# A helical minibinder against a plant MsrB domain

## The starting design

The target is an MsrB domain-containing protein from seed plants, and the binder has 83 residues. All structures and effects described here are computed by modelling the complex, and none is measured.

Target sequence: MHRPRGTGEYNKLSADGFYNCAGCGTALYKSVTKFDSGCGWPAFYEGLPGAINRSPDPDGRRTEITCAACGGHMGHVFKGEGFKMPTDERHCVNSVSIKFIPGDAPASS

Starting binder: QRREKKYEAFLKYKREMKEAIKEFRERIKRGENPSELIKELEEKAKILLRLAHELNDEKARKAARIAMRQLDDVQEEAMEHEQ

The two are predicted to dock like this:
């Protein structure tokens, strides 16, 4: 049975690997932290250590998340929504801002 | 120099994204569903992000960040309009 919502490239992806910053290539999220929040955007409950910065949006309503290495916009983080995840956080990330790198892809010589 | 050409390209894509966002919002107000503009914005945003990184310039990075926040909003508006 098909589910129309959440059918975007990264929204339903569950392969092992990492999601890197599309701007600078820095690893930001492990695929294991990705979960289906039902919101139509890729969601992660935790970034790699030191990989994500947070700052309030100019309008003060949402908390922006950015790549700590280059400052690139990733999306927003929401807290306390009641998801049964280790952090109770949802990093709601724009697919344009990230690129998936499979964890089992061999390094080429 | 090549850096000057990259900065000119960055400014071009920045302007084009701003114009496309404005066009998107006008068409939404008219009740249109401009999915082709969303794809155009996404492709331009990928290029803008790459150029901002290659320039390694604080002003370019800040401008790209602002443009991406606007893209987030436009993509959400497009999803809400479809419903």
């Amino acid at each position: 049975m098909h589910r129309p919502r959440g059918t975007g490239e990264y929204n339903k992806l569950s392969a092992d690997g990492f999601y890197n910053c599309a701007g600078c290539g820095t690893a930001l999220y492990k695929s294991v932290t990705k979960f289906d929040s039902g919101c139509g955007w890729p969601a992660f409950y935790e970034g790699l250590p030191g990989a994500i910065n947070r700052s309030p949006d100019p309008d003060g309503r949402r908390t922006e998340i950015t790549c700590a290495a280059c400052g690139g916009h990733m999306g927003h983080v929401f807290k306390g929504e009641g998801f049964k995840m280790p952090t109770d956080e949802r990093h709601c990330v724009n697919s344009v801002s990230i690129k998936f790198i499979p964890g089992d892809a061999p390094a080429s010589s | 120099q090549r850096r000057e050409k990259k900065y000119e390209a960055f400014l071009k894509y920045k302007r084009e994204m701003k114009e496309a966002i404005k066009e998107f919002r006008e068409r939404i107000k008219r009740g249109e569903n401009p999915s082709e503009l969303i794809k155009e914005l996404e492709e331009k945003a990928k290029i803008l992000l790459r150029l901002a990184h290659e320039l390694n310039d604080e002003k370019a990075r800040k401008a790209a960040r602002i443009a991406m926040r606007q893209l987030d909003d436009v993509q959400e508006e497009a999803m809400e309009h479809e419903q």

The binder meets the target mainly through helix 3. Its R65 and R69 form salt bridges with target E64, and its D73 and E76 with target R62. Between these pairs, binder D72 lies against target W41 and hydrogen-bonds to target H73 and N94. Binder M68 and L71 cover target V96. From helix 2, E42 also reaches target V96, and H53 rests on target G23 and C24.

## Helix 2 and the rim of helix 3

Computed against the starting design, E42Q/A45R/L49I/L71M is negative for binding. Q42 adds a hydrogen bond to target N94, and R45 leans on target N94 and V96. However, binder positions 68 and 71 both lose target V96, and this loss of nonpolar contact may outweigh the additions.

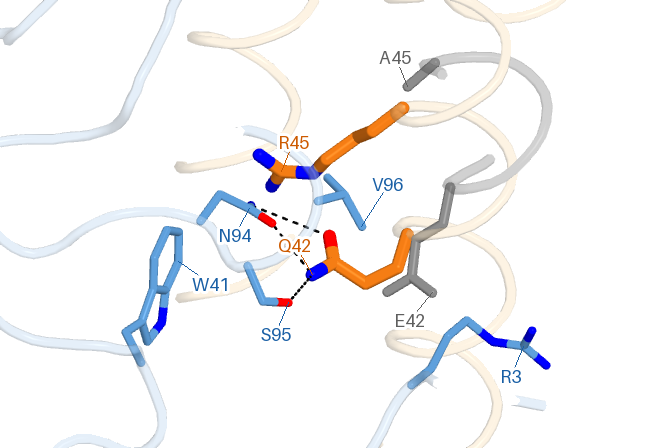
E42Q and A45R near target W41, N94 and V96, with old side chains gray, new ones orange and target residues blue. Each close-up shows one of several predicted models, with close polar atoms joined by dashes; the discussion ignores those that don't recur across predictions.

Should the binder carry R61K/A63M/Q70A, its predicted affinity holds about steady. Lysine grazes target C70 much as arginine does, and positions 63 and 70 stay off the target. The starting design remains the running best.

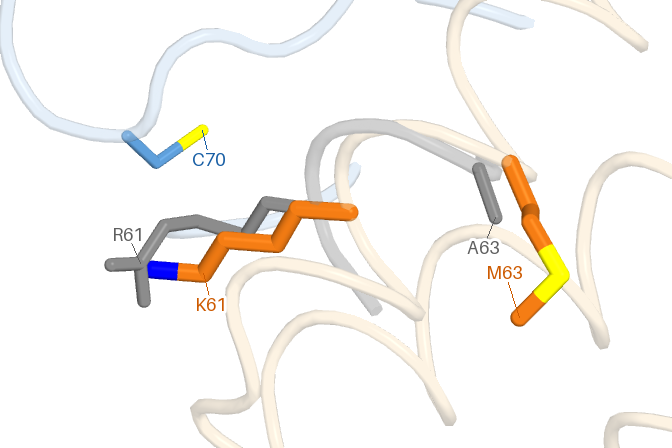
R61K and A63M, with target C70.

The L49F/R61K/E76A/M79L mutant is expected to bind about as well as the running best. The larger F49 spreads over target C21 to G23, G72, M74 and S97, and binder K46 gains a salt bridge to target E9. Meanwhile, A76 gives up the bridge to target R62, and both it and L79 only brush target W41. Gains and losses may cancel, and the replacements are not kept.

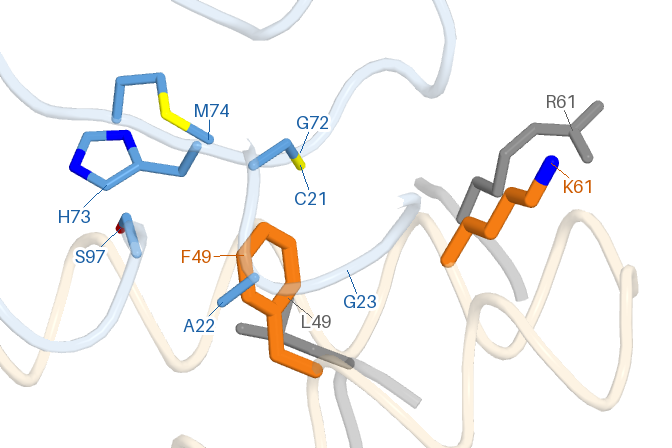
L49F and R61K, with target C21 to G23, G72 to M74 and S97.

## The polar center and its flanks

Within the binder, R61W/R65K/R69Y/D72Q greatly decreases predicted affinity, and the model cannot place the mutant reliably. Both arginines that pair with target E64 change, along with the aspartate that bonds to target H73 and N94. Disruption of this network is a plausible cause.

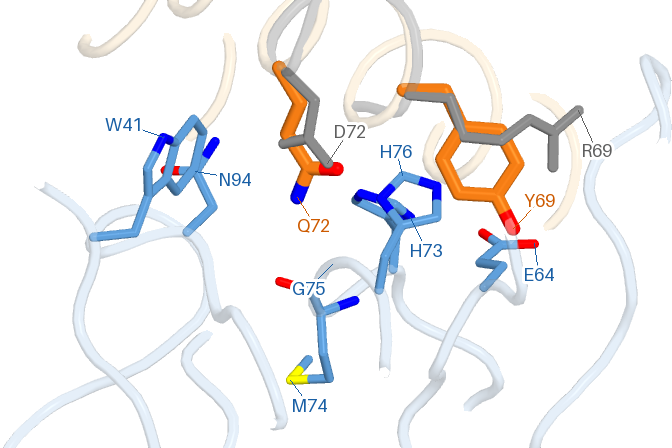
D72Q and R69Y overlaid on the earlier pose, near target W41, E64, H73 and N94.

The L37I/L49R/Q75K/E80K combination severely compromises modelled affinity. R49 reaches the backbone of target H73, while K75 keeps the hydrogen bond to target N94 but leaves W41. Binder H53 loses target G23, and positions 37 and 80 remain out of contact. The added positive charge may suit these sites poorly, though the contacts do not explain so large a drop.

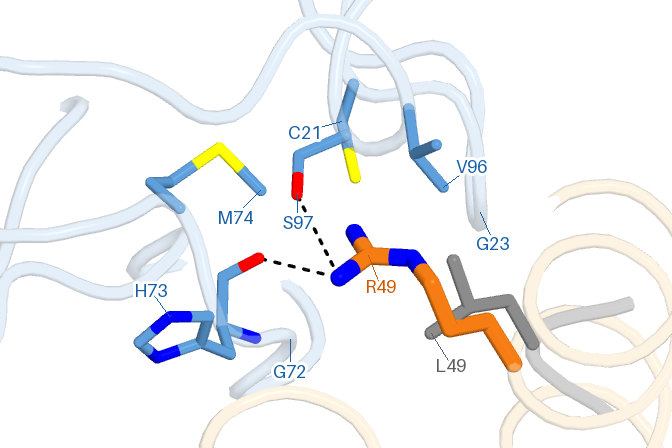
L49R among target G23, G72, H73 and S97.

For E42P/R69I/D72E, the computed result is strongly negative, with no dependable binding arrangement. Proline may distort helix 2, isoleucine cannot form a salt bridge with target E64, and glutamate extends the carboxylate that bonds to target H73 and N94. Their effects cannot be separated.

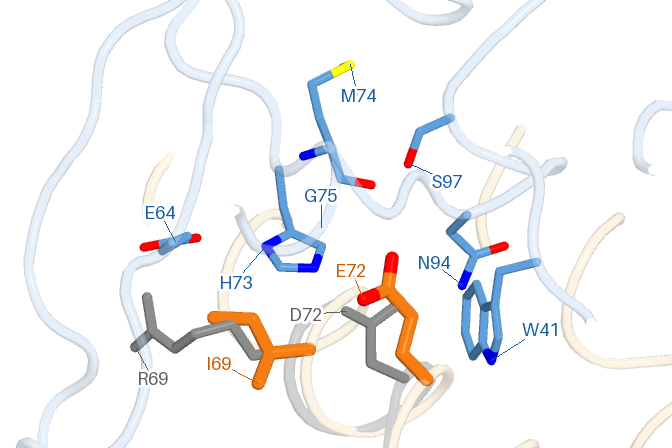
D72E and R69I overlaid on the earlier pose, near target W41, E64, H73 and N94.

With S35E/K46L/H53V, the binder's affinity is predicted to rise. L46 settles against target A22, and V53 touches target C24 and C70 where histidine touches G23 and C24. Nearby, binder L49 and R50 engage target G23, and R50 hydrogen-bonds to the backbone of target A22. E35 makes no lasting contact, and binder Q75 loses target W41. Nonpolar side chains plausibly seat helix 2 more closely on these small loop residues. All three replacements carry forward in the new running best.

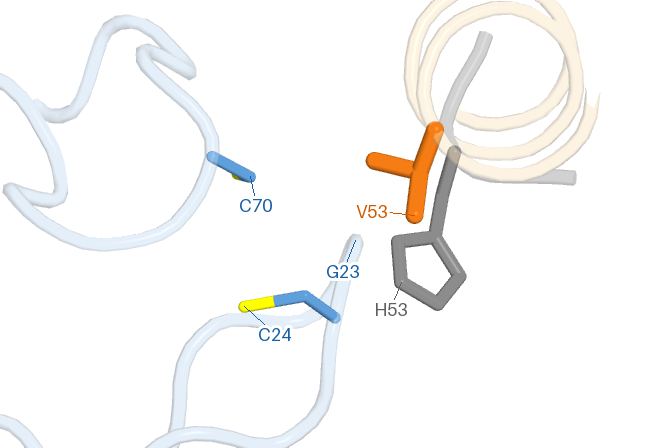
H53V beside target G23, C24 and C70.

The R61L/R65Y/D72E/E82M mutant should bind far less avidly than the running best. L61 loses a hydrogen bond to the backbone of target C70, and Y65 abandons target S55 and E64 for C70 and G72. E72 bonds to target H76 in place of N94, while M82 is clear of the target. The binder moves, and its R50 loses target A22 and G23, suggesting that changes on helix 3 can unseat helix 2.

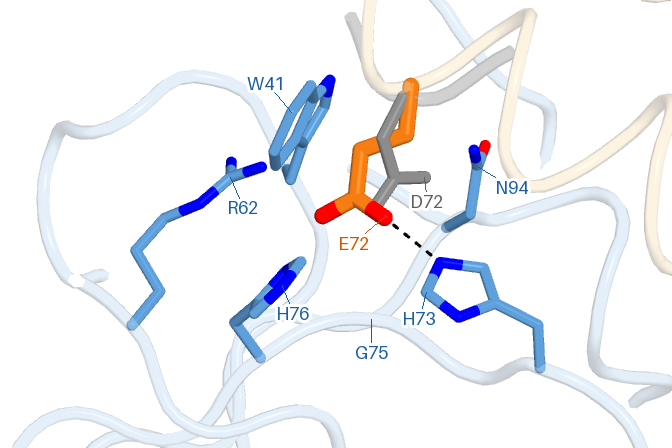
D72E among target W41, H73, H76 and N94.

The V53F/R61K/R69I change sharply decreases computed affinity. F53 keeps target C70 but loses C24, K61 loses the backbone bond to target C70, and I69 stays near target E64 without a salt bridge. Binder L46, L49 and R50 all shed contacts with target A22 or G23, so the bulky ring may prop helix 2 away.

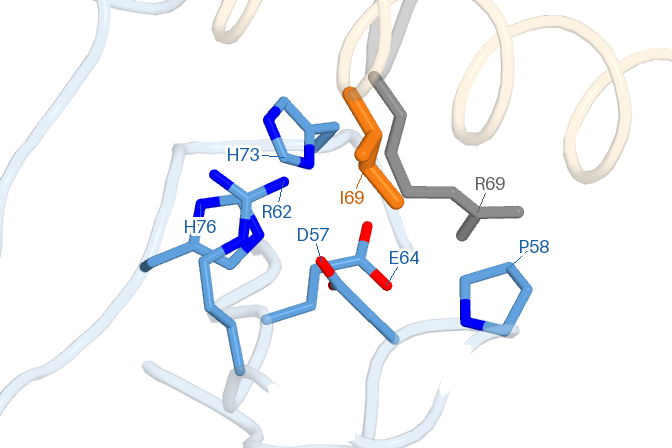
R69I near target D57, E64, H73 and H76.

Together, E42R/L49V/R50G/R69A heavily compromise predicted affinity and leave the binder's placement uncertain. The replacements shorten two side chains at target A22 and G23, remove one that pairs with target E64, and reverse a charge beside target V96. Glycine may also loosen helix 2.

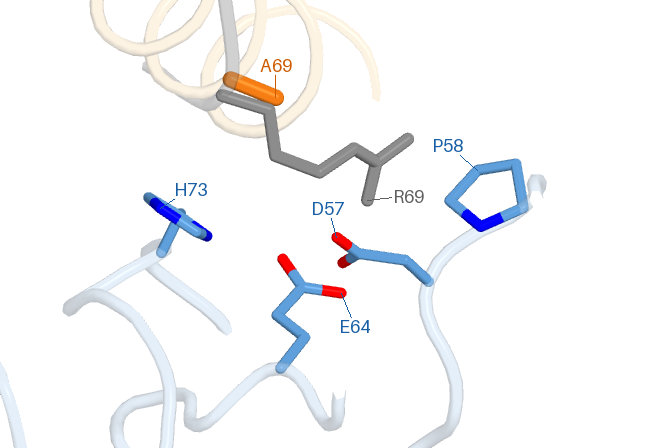
R69A overlaid on the earlier pose, near target D57, P58, E64 and H73.

Computed against the running best, E42P/L49K/L71F/D72A is strongly negative for binding, and no reliable complex emerges. Alanine cannot make the side-chain hydrogen bonds to target H73 and N94. Proline in helix 2, a charge beside target G23 and a larger ring at target V96 could each contribute.

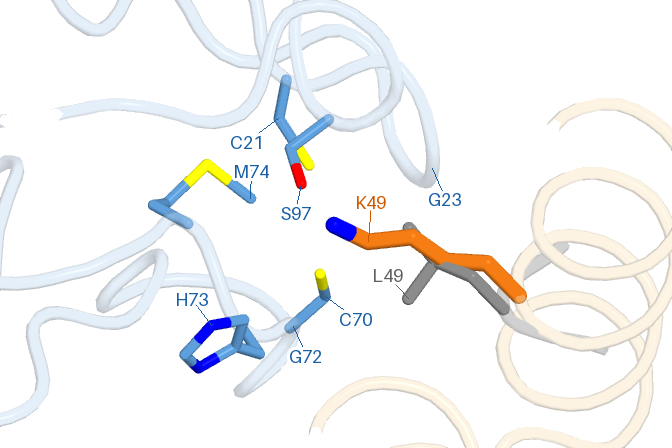
L49K overlaid on the earlier pose, near target G23, G72, H73 and S97.

Should the binder carry I38K/R65Y/D72E, its modelled affinity falls steeply. Position 38 stays off the target, Y65 again leaves target S55 and E64, and E72 again trades target N94 for H76. Although E72 touches more of the target and binder R69 gains a salt bridge to target D57, the binder is displaced and its L46 and R50 lose target A22. Location appears to matter more than the extent of contact.

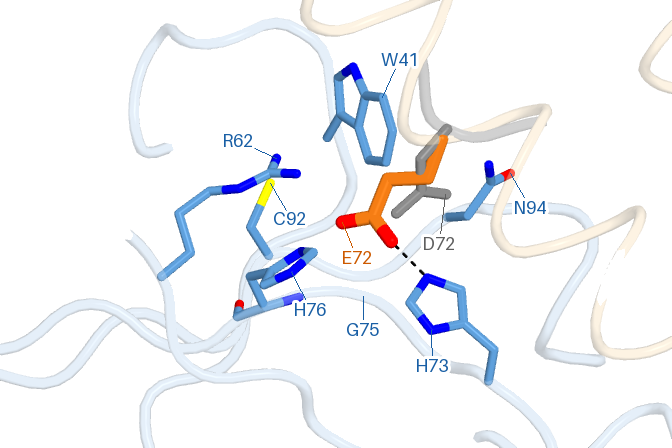
D72E with target W41, H73, G75, H76 and N94.

The M68F/D72N/Q75S/E82M mutant is expected to bind much more weakly than the running best. F68 preserves contact with target H73 and V96, and M82 touches nothing. N72 keeps its bond to target H73 but loses W41 and N94, and the short S75 also loses target N94. Binder L71 slips off target V96. Losing both bonds to target N94 is a likely contributor.

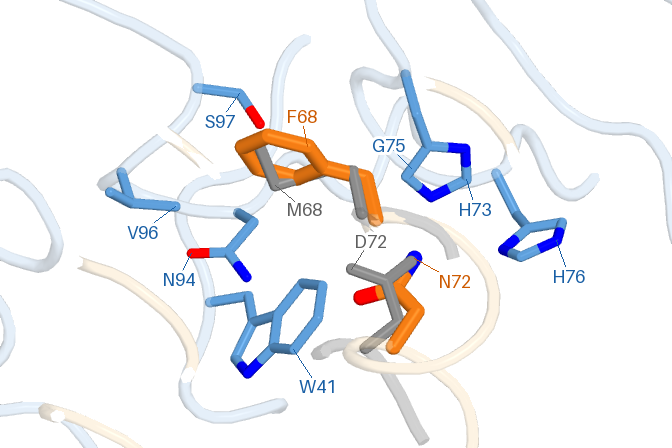
D72N and M68F near target W41, H73, N94 and V96.

## The target's loops and V96 patch

Within the binder, K39R/R61K/K62R barely alters predicted affinity and is not kept. Positions 39 and 62 remain clear of the target, and binder M68 picks up target S97. K61 forfeits the backbone bond to target C70, which therefore seems dispensable.

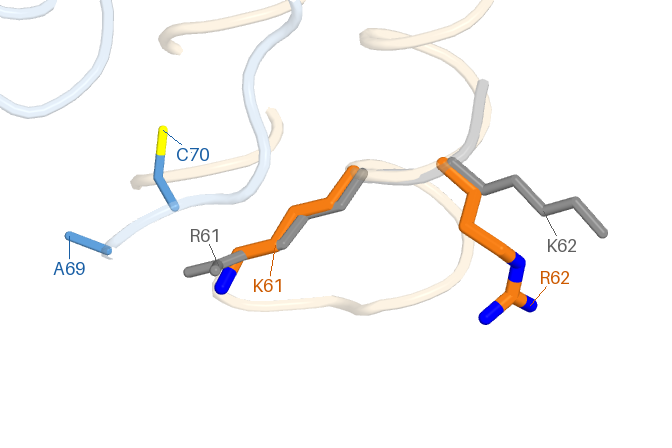
R61K and K62R, with target A69 and C70.

The M17F/R61K/R69L combination largely spares modelled affinity, leaving the running best in place. F17 is away from the target, and K61 only skims target C70. L69 loses target P58 and the salt bridge but still lies against target E64 and H73. That bridge is thus unlikely to be essential, and its loss alone does not explain the earlier declines.

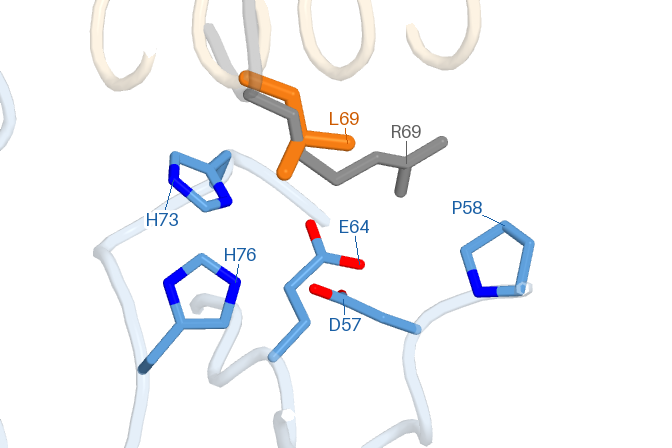
R69L near target P58, E64 and H73.

The computed effect of L49E/R50V/Q75M/A78V on binding is strongly negative. E49 puts a charge against target G23, V50 loses the backbone bond to target A22, and M75 exchanges its bond to target N94 for contact with W41. V78 makes no contact, and binder L71 leaves target V96. The damage may be shared between the two helices.

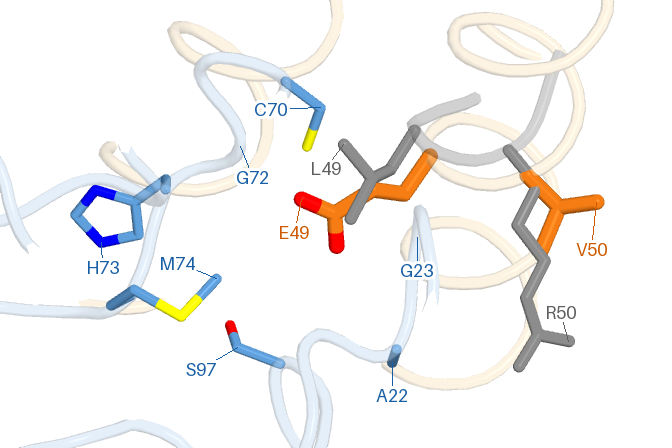
L49E and R50V near target A22, G23 and G72.

With E35L/R50K/E76M, predicted affinity stays about level, and the running best stands. L35 is off the target, K50 makes only glancing contact with target A22 and G23, and M76 loses the salt bridge to target R62. Neither that bridge nor the backbone bond from binder R50 appears necessary.

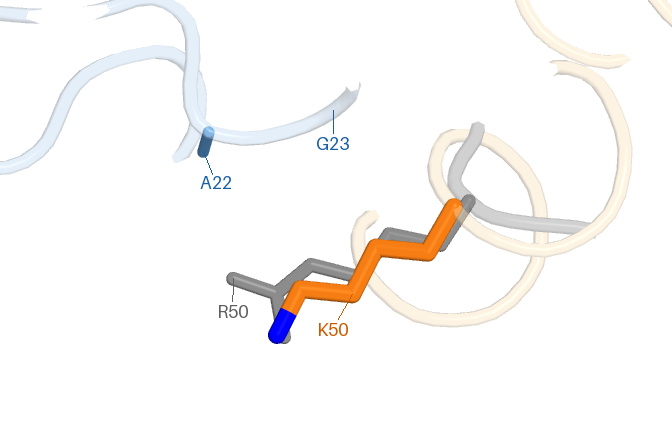
R50K beside target A22 and G23.

The E35D/M68K/Q75L mutant should bind less avidly than the running best. K68 hydrogen-bonds to target S97 and the backbone of H73 but leaves V96, as does binder L71. L75 swaps target N94 for W41, and D35 merely brushes target P4. The new polar bonds apparently fail to offset these losses.

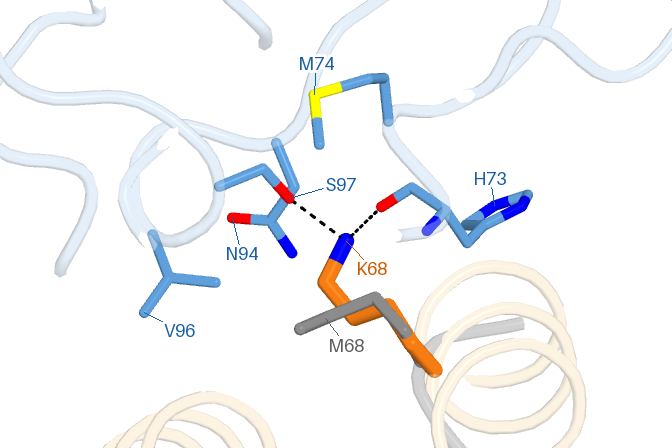
M68K among target H73, V96 and S97.

The E4M/I38V/A52S/D73R change increases predicted affinity, and this mutant becomes the running best. None of the new side chains holds a contact with the target, so the contacts do not explain the gain. R73 even gives up the salt bridge to target R62. An effect on the binder's fold or overall charge is possible.

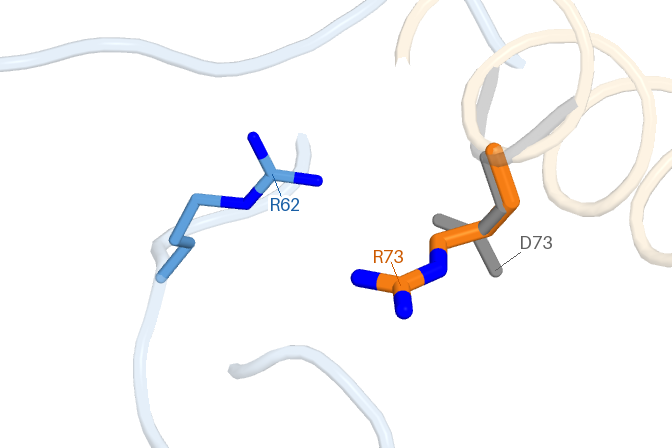
D73R, with target R62.

## The best design

The best design combines S35E, K46L and H53V with E4M, I38V, A52S and D73R. Its interface is modelled with confidence, and it is predicted to bind far better than the starting design.

Final binder: QRRMKKYEAFLKYKREMKEAIKEFRERIKRGENPEELVKELEEKALILLRLSVELNDEKARKAARIAMRQLDRVQEEAMEHEQ

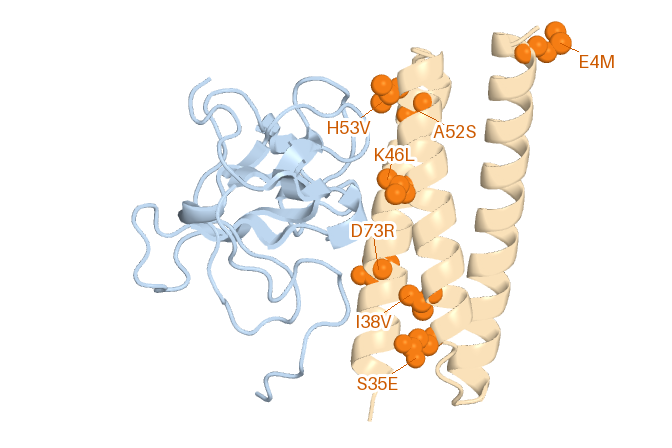
The final complex, with the target pale blue, the binder pale orange and side chains that differ from the start as orange spheres.

## What the target wants from a binder

The predictions favor a polar center on helix 3, with aspartate at binder position 72 bonding to target H73 and N94. Every mutant that replaces it fares far worse, even with glutamate or asparagine, although all carry other replacements. They also favor glutamine at 75 for target N94 and arginine at 65 for target S55 and E64, though position 65 never changes without 72. Position 69 accepts arginine or leucine against target E64 and H73.

Around this center, the predictions favor nonpolar contact: binder M68 and L71 over target V96, and binder L46, L49 and V53 along target A22 to C24 and C70. Position 49 also tolerates phenylalanine in one combination. A long basic side chain suits binder positions 50 and 61, while salt bridges to target R62 appear optional.

The features to avoid, each seen only in combination, are charges at binder positions 49 and 68, phenylalanine at 53, proline or glycine at the contact positions tried on helix 2, and replacements that uncover target V96 or break the bonds to target N94.